The target is a DUF3037 domain-containing protein from Burkholderiales.

Target sequence: MTALPESSLRYDYAIVRVVPRVERGEFMNVGVIVLCGPANFLACSFEYNRDRLRALDPQLDMDMLDNSLNAFRSACVKGDNSNSRSLRNVFDFLVATRSAVLQVSPVHSGFSRQIDTVVESLMARFVRLP

Starting nanobody, numbered sequentially along the chain: QVQLVESGGGLVQAGGSLRLSCAASGFTSSIRETWWYRQAPGKEREWVAAINSRGSSTWYADSVKGRFTISRDNAKNTVYLQMNSLKPEDTAVYYCNVVEYIVGRGNREYWGQGTQVTVSA

This is the structural model for those sequences.
């Protein structure tokens, strides 16, 4: 089995956001989703502080949020990792997420020589507080 | 070789407590969220609780919120589920589940063998 290429691989990503009330345009970043078809890689990660979310909207339905994140993660895990077209389809479905409390940012691209480090890098940049 | 070993199950009276453990070994450094699921006889396996790899975020199913607490000790590579105020409807086999990305092969999902929790009235 040949090792993965040492050259950079292009990946697509998006930021997962909690949007308590769409009409108000307020949101908090709570996660990322990353696709790299050539590396057979589709993964997501979430992190949020409940006190910050409650400050954003005291009426936020935390049960609905937790269930939505569970469904989001489950779809990532159950994606067919043996076929990059299948992973693309799962990614495209998830980034179109329109649940009651979740939205996803526009899709962006990046490059990495170590695709298994990208999720943590994006979480540190876009989701965790500095 | 990856191993997940659950322990801590048993028989307890309603209102009692149990602490489940999921000890993990053999994983490579990758994205590793840990989830607890349960399956009662004749029912589909359902999600119970989850914790991210850092231990900084936790999630709970509606049916267990306020009663169950998930935590982790990364030095011991172990995840815990503290179950308080147990009810007969919590009776199930409890499983831990971990997903790991393996470079070039994609995600690998691992399940433990399960530990029985029985809550008597």
């Amino acid at each position: 089995m040949t090792a993965l290429p040492e050259s950079s691989l292009r990946y697509d990503y998006a930021i997962v956001r909690v949007v308590p009330r769409v009409e108000r345009g307020e949101f908090m970043n709570v996660g990322v989703i990353v696709l790299c078809g050539p590396a057979n890689f589709l993964a997501c990660s979430f992190e949020y502080n409940r006190d910050r979310l409650r400050a954003l909207d005291p009426q936020l339905d935390m049960d609905m949020l937790d269930n939505s994140l569970n469904a989001f993660r489950s779809a990532c895990v159950k994606g067919d990792n043996s076929n990059s077209r299948s992973l693309r389809n799962v990614f495209d479905f998830l980034v179109a997420t329109r649940s009651a409390v979740l939205q996803v940012s526009p899709v962006h691209s990046g490059f990495s020589r170590q695709i298994d480090t990208v999720v943590e890098s994006l979480m540190a940049r876009f989701v965790r507080l500095p | 070789q990856v191993q997940l070993v659950e322990s801590g199950g048993g028989l307890v009276q309603a209102g009692g407590s149990l602490r489940l453990s999921c000890a993990a070994s053999g994983f490579t450094s990758s994205i590793r969220e840990t989830w607890w699921y349960r399956q009662a006889p004749g029912k589909e396996r359902e999600w119970v609780a989850a914790i991210n790899s850092r231990g900084s975020s936790t999630w709970y199913a509606d049916s267990v919120k306020g009663r169950f607490t998930i935590s982790r000790d990364n030095a011991k590579n172990t995840v815990y589920l503290q179950m308080n105020s147990l009810k007969p409807e919590d009776t199930a086999v409890y499983y831990c589940n971990v997903v790991e990305y393996i470079v070039g092969r994609g995600n690998r999902e691992y399940w433990g063998q399960g530990t029985q929790v029985t809550v008597s009235a």

All structures and binding effects described here come from calculation rather than experiment.

The first trial makes the mutation R54E in the binder's CDR2, where the arginine forms a salt bridge with target E47 and lies against target R128 despite their like charges. Predicted binding is reduced. The glutamate loses the bridge and sits near target E120, probably trading attraction for repulsion.

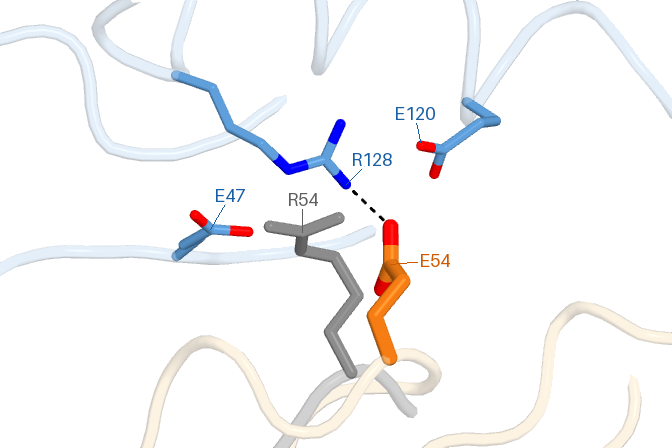
R54E with target E47, E120 and R128, showing the old side chain in gray, the new one in orange and the target in blue. Only one of the repeated predictions is pictured each time, with dashes for its possible hydrogen bonds; the description keeps to bonds found in a majority of the models.

In CDR3, Y101R replaces a tyrosine that rests against target F41, I115 and D116 and hydrogen bonds to the backbone of target A39. The calculation disfavors it. Arginine touches target A43 and V77 instead, and its charged tip seems a poor substitute for a ring on this largely nonpolar surface.

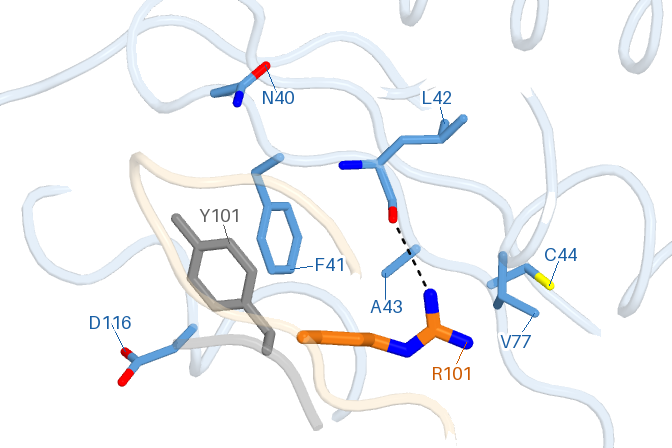
Y101R with target F41, A43, V77 and D116.

The next trial pairs N52A in CDR2 with N97R in CDR3. N52 only grazes target F46 and E47, and N97 has no consistent contact. The pair comes out far behind in the prediction. Alanine finds no lasting partner, and arginine just brushes target V77. These small contact changes do not explain the loss, and neither mutation can be singled out.

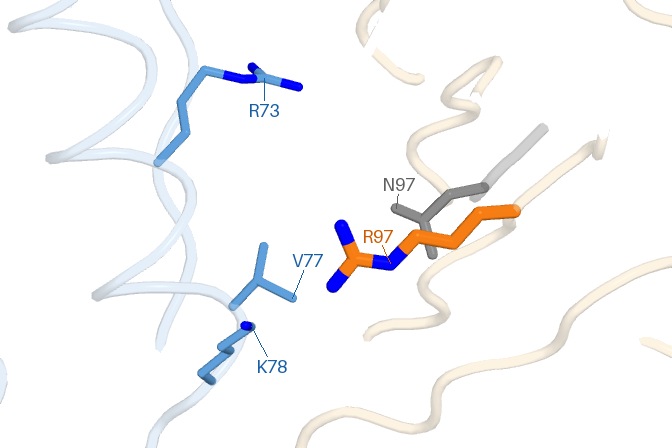
N97R with target R73, V77 and K78.

E33D shortens a CDR1 side chain that forms a salt bridge with target R73. Predicted binding is improved, and this becomes the best design so far. Aspartate keeps the same bridge. A shorter chain may give up less freedom on binding, though the contacts show no clear cause.

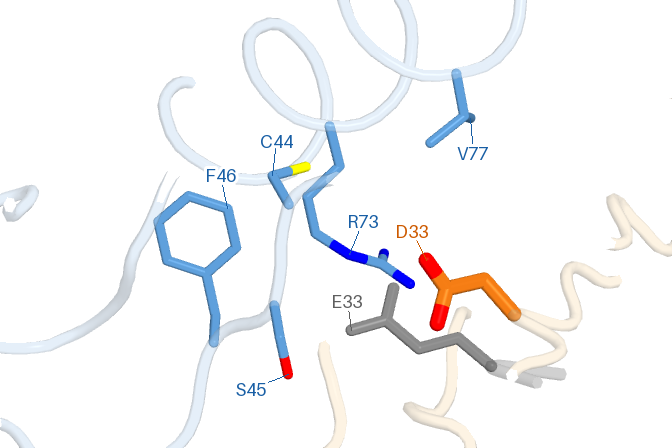
E33D with target F46, R73 and V77.

With D33 in place, S56K changes a CDR2 serine that touches and hydrogen bonds to target E47. The mutation is predicted to be beneficial and is kept. Lysine lies against E47 without the hydrogen bond. No salt bridge appears, but positive charge near this acid plausibly helps.

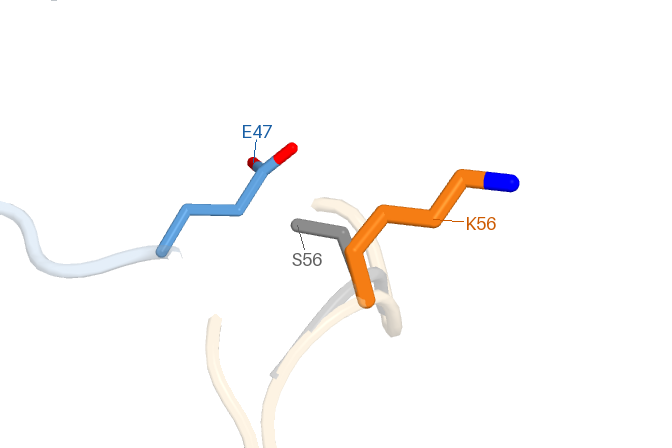
S56K with target E47.

W35N removes a CDR1 tryptophan that hydrogen bonds to target N70 and covers target R73, V77 and K78. Predicted binding is essentially unchanged, so tryptophan stays. Asparagine hydrogen bonds to R73, and binder N52 gains a bond to target E47. These may offset the lost packing and the lost bonds from binder Y37 and N97 to K78.

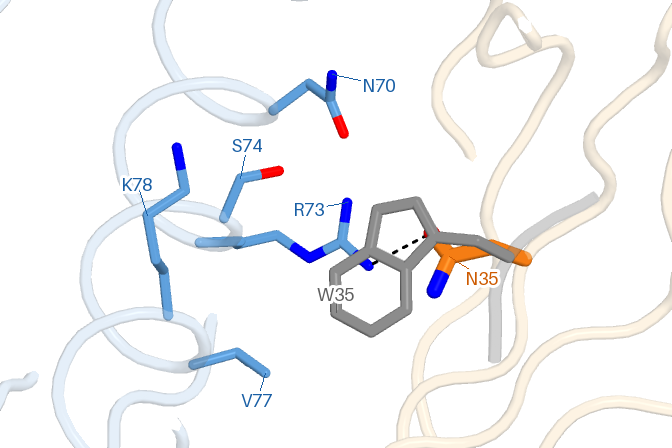
W35N with target N70, R73, V77 and K78.

W35N is next combined with V103P in CDR3. The tryptophan has the contacts just described, while the valine sits against target F41, I115 and D116. This variant is expected to be a much weaker binder. N35 again bonds to target R73, and proline retains the valine's neighbors. Since W35N alone is neutral, suspicion falls on proline, which may constrain the loop unfavorably.

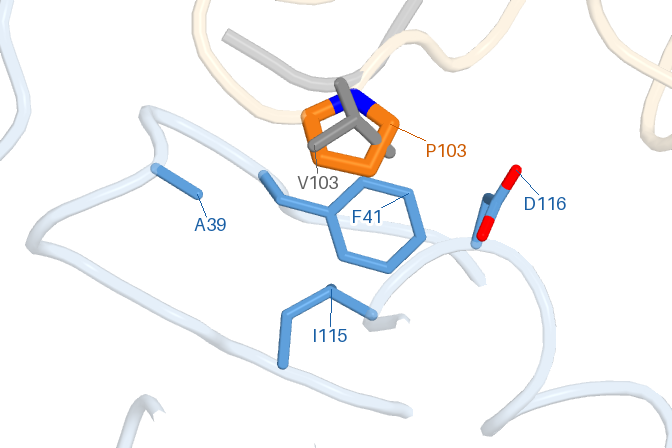
V103P with target A39, F41, I115 and D116.

R54S puts a small, uncharged residue in place of the CDR2 arginine that pairs with target E47 and touches target R128. It is strongly disfavored by the calculation. Serine makes no persistent contact, and nearby binder S57 and T58 lose hydrogen bonds to target Y48 and R50. Together with R54E, this suggests that losing the arginine is costly even without added repulsion.

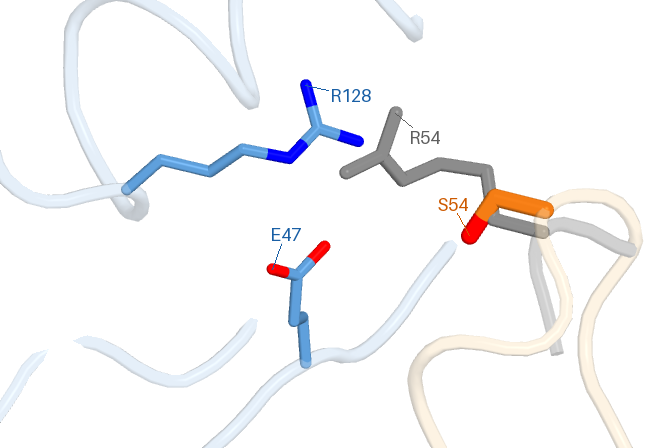
R54S with target E47 and R128.

W59Y alters a CDR2 tryptophan that spans target F46, Y48, D66, L69 and R73 and hydrogen bonds to Y48. Predicted binding is sharply reduced. Tyrosine reaches only L69 and R73, and binder Y60 and D62 lose hydrogen bonds to the target. A single ring appears too small for this site.

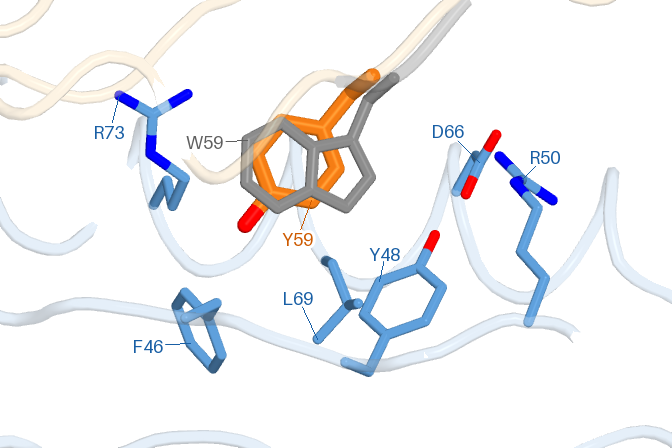
W59Y with target F46, Y48, D66, L69 and R73.

In CDR3, N107F replaces an asparagine that hydrogen bonds to the backbone of target L42 and V77 and, through its own backbone, to target N81. The mutation is predicted to be highly deleterious. The variant cannot be placed reliably on the target, so its contacts are unknown. A bulky ring with no hydrogen bonding groups may be ill suited to this polar backbone.

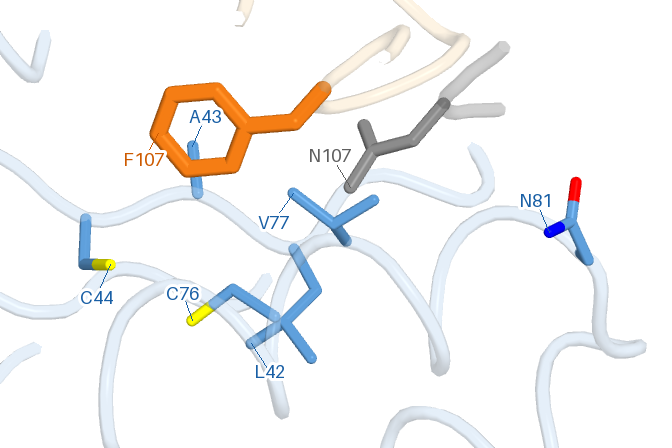
N107F with target L42, V77 and N81.

Another trial joins W35N to G106T in CDR3. The tryptophan contacts target N70, R73, V77 and K78, and the glycine shares a backbone hydrogen bond with target N40. The pair comes out ahead in the prediction, and both mutations join E33D and S56K in the best design so far. N35 bonds to R73, the T106 backbone bonds to target N81, and binder Y101 gains packing against target F41 and L42. Because W35N alone is neutral, threonine probably supplies the gain by repositioning the loop, although it may need N35 to do so.

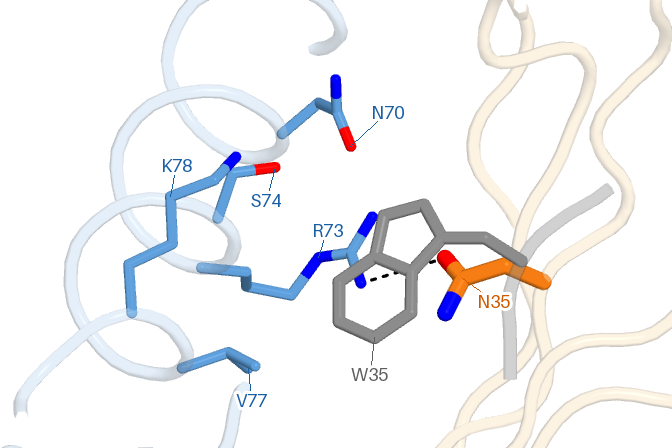
W35N with target N70, R73, S74, V77 and K78.

S57A strips the hydroxyl from a CDR2 serine that hydrogen bonds to the backbone of target Y48. It is predicted to be neutral and is not adopted. Alanine only skims target F46, E47 and Y48, while binder W59 gains contact with target R73. The hydrogen bond seems either minor or readily compensated.

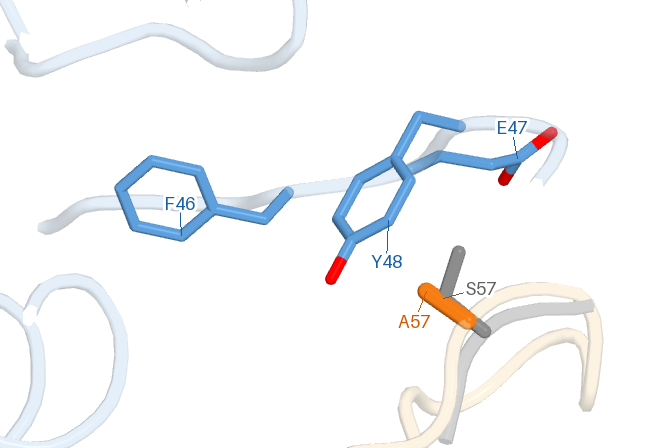
S57A with target F46, E47 and Y48.

W59N exchanges the CDR2 tryptophan, now lying against target F46, Y48, D66 and L69, for a small amide. The calculation disfavors this heavily. Asparagine scarcely reaches target Y48 and R50, and binder N35, N52 and S57 all lose hydrogen bonds. As with W59Y, the large ring appears to support neighboring interactions as well as its own.

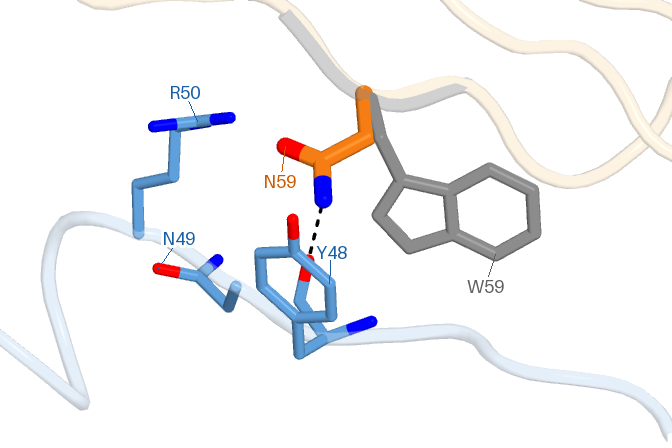
W59N with target Y48, N49 and R50, the old binder superimposed on the new pose.

Y101V shrinks the CDR3 tyrosine, which now covers target F41, L42, A43 and C76. A much weaker binder is expected. Valine keeps only the F41 contact, suggesting that nonpolar character is insufficient without the ring's reach.

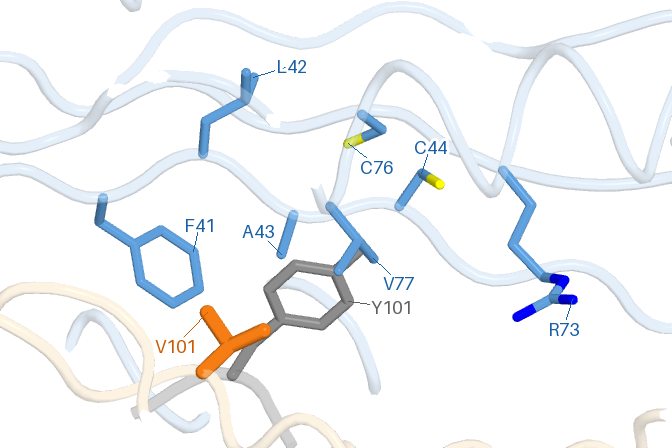
Y101V with target F41, L42, A43 and C76.

T58S removes a methyl group from a CDR2 residue whose backbone hydrogen bonds to target R50. The variant comes out about level in the prediction, and threonine is retained. Serine preserves the bond, as is reasonable for a contact made by the main chain.

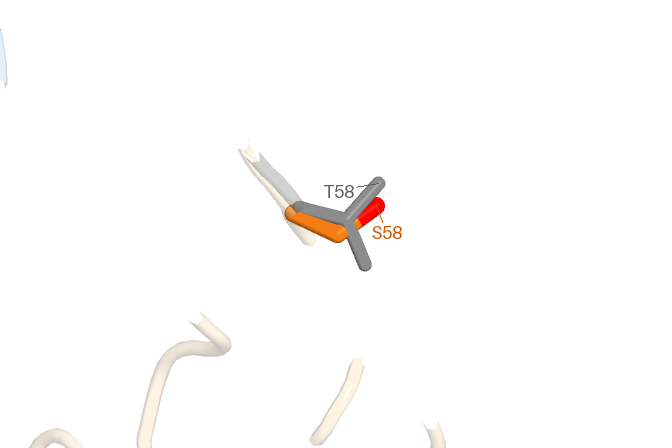
T58S, with no target residue near enough to draw.

Y101Q substitutes a flexible amide for the CDR3 ring lying over target F41, L42, A43 and C76. Predicted binding is reduced. Glutamine touches target A43 and V77 and hydrogen bonds to the backbone of target C44, which apparently does not repay the lost aromatic packing.

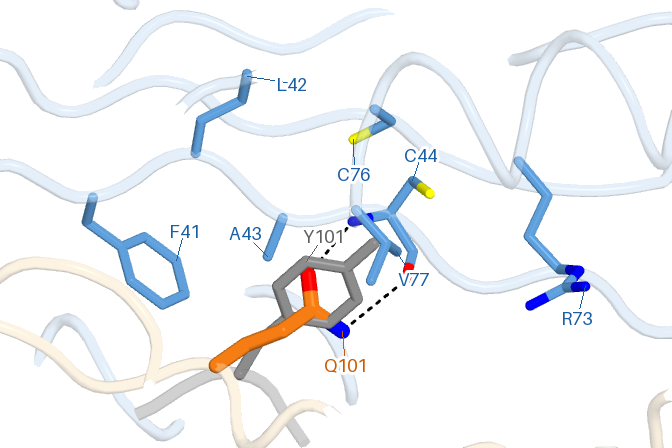
Y101Q with target F41, A43, C44 and V77.

Y101D and V103I are tried together in CDR3. The tyrosine covers the same patch, while the valine contacts target A39, F41, I115 and D116, with a backbone hydrogen bond to D116. The combination is predicted to be strongly deleterious. No dependable binding arrangement emerges. Placing an acid on a nonpolar patch is a plausible cause, but the two effects cannot be separated.

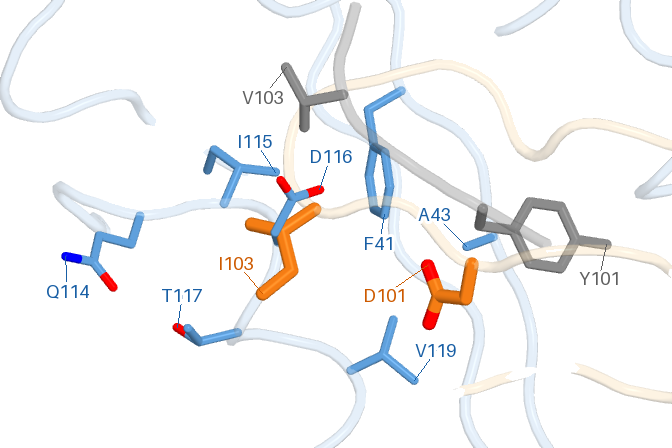
Y101D and V103I with target F41, A43, I115 and D116, the variant superimposed on the earlier design's pose.

The best design overall carries E33D, W35N, S56K and G106T. It comes out far ahead of the starting nanobody in the prediction, and its interface is modelled with confidence.

Final sequence: QVQLVESGGGLVQAGGSLRLSCAASGFTSSIRDTNWYRQAPGKEREWVAAINSRGKSTWYADSVKGRFTISRDNAKNTVYLQMNSLKPEDTAVYYCNVVEYIVGRTNREYWGQGTQVTVSA

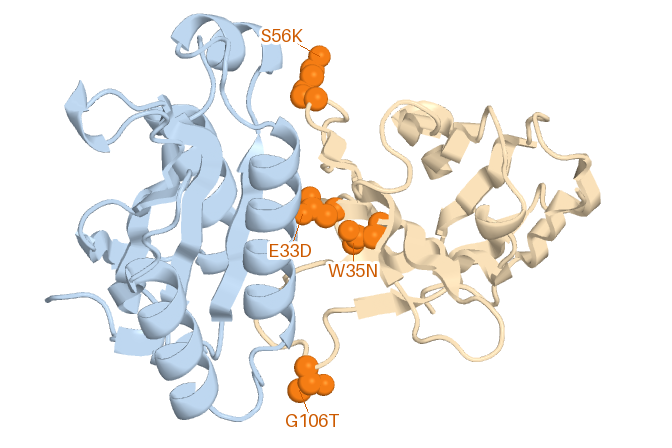
The final complex, with the target in pale blue, the binder in pale orange and side chains that differ from the start as orange spheres.

Against this target, the predictions favor two aromatic anchors on the binder: W59 against target F46, Y48, D66 and L69, and Y101 against target F41, L42, A43 and C76. Every replacement tried at either position falls behind. They also favor complementary charge, with binder R54 and K56 beside target E47 and the short acid D33 paired with target R73. Binder positions 35, 57 and 58 tolerate the smaller side chains tried.

In CDR3, the predictions favor T106, tested only alongside N35, and polar groups that can bond to the target backbone around L42 and V77, a role filled earlier by binder N107 and in the final model by R108. They disfavor shrinking either anchor, removing R54, placing phenylalanine at 107 and, at least together with N35, introducing proline at 103.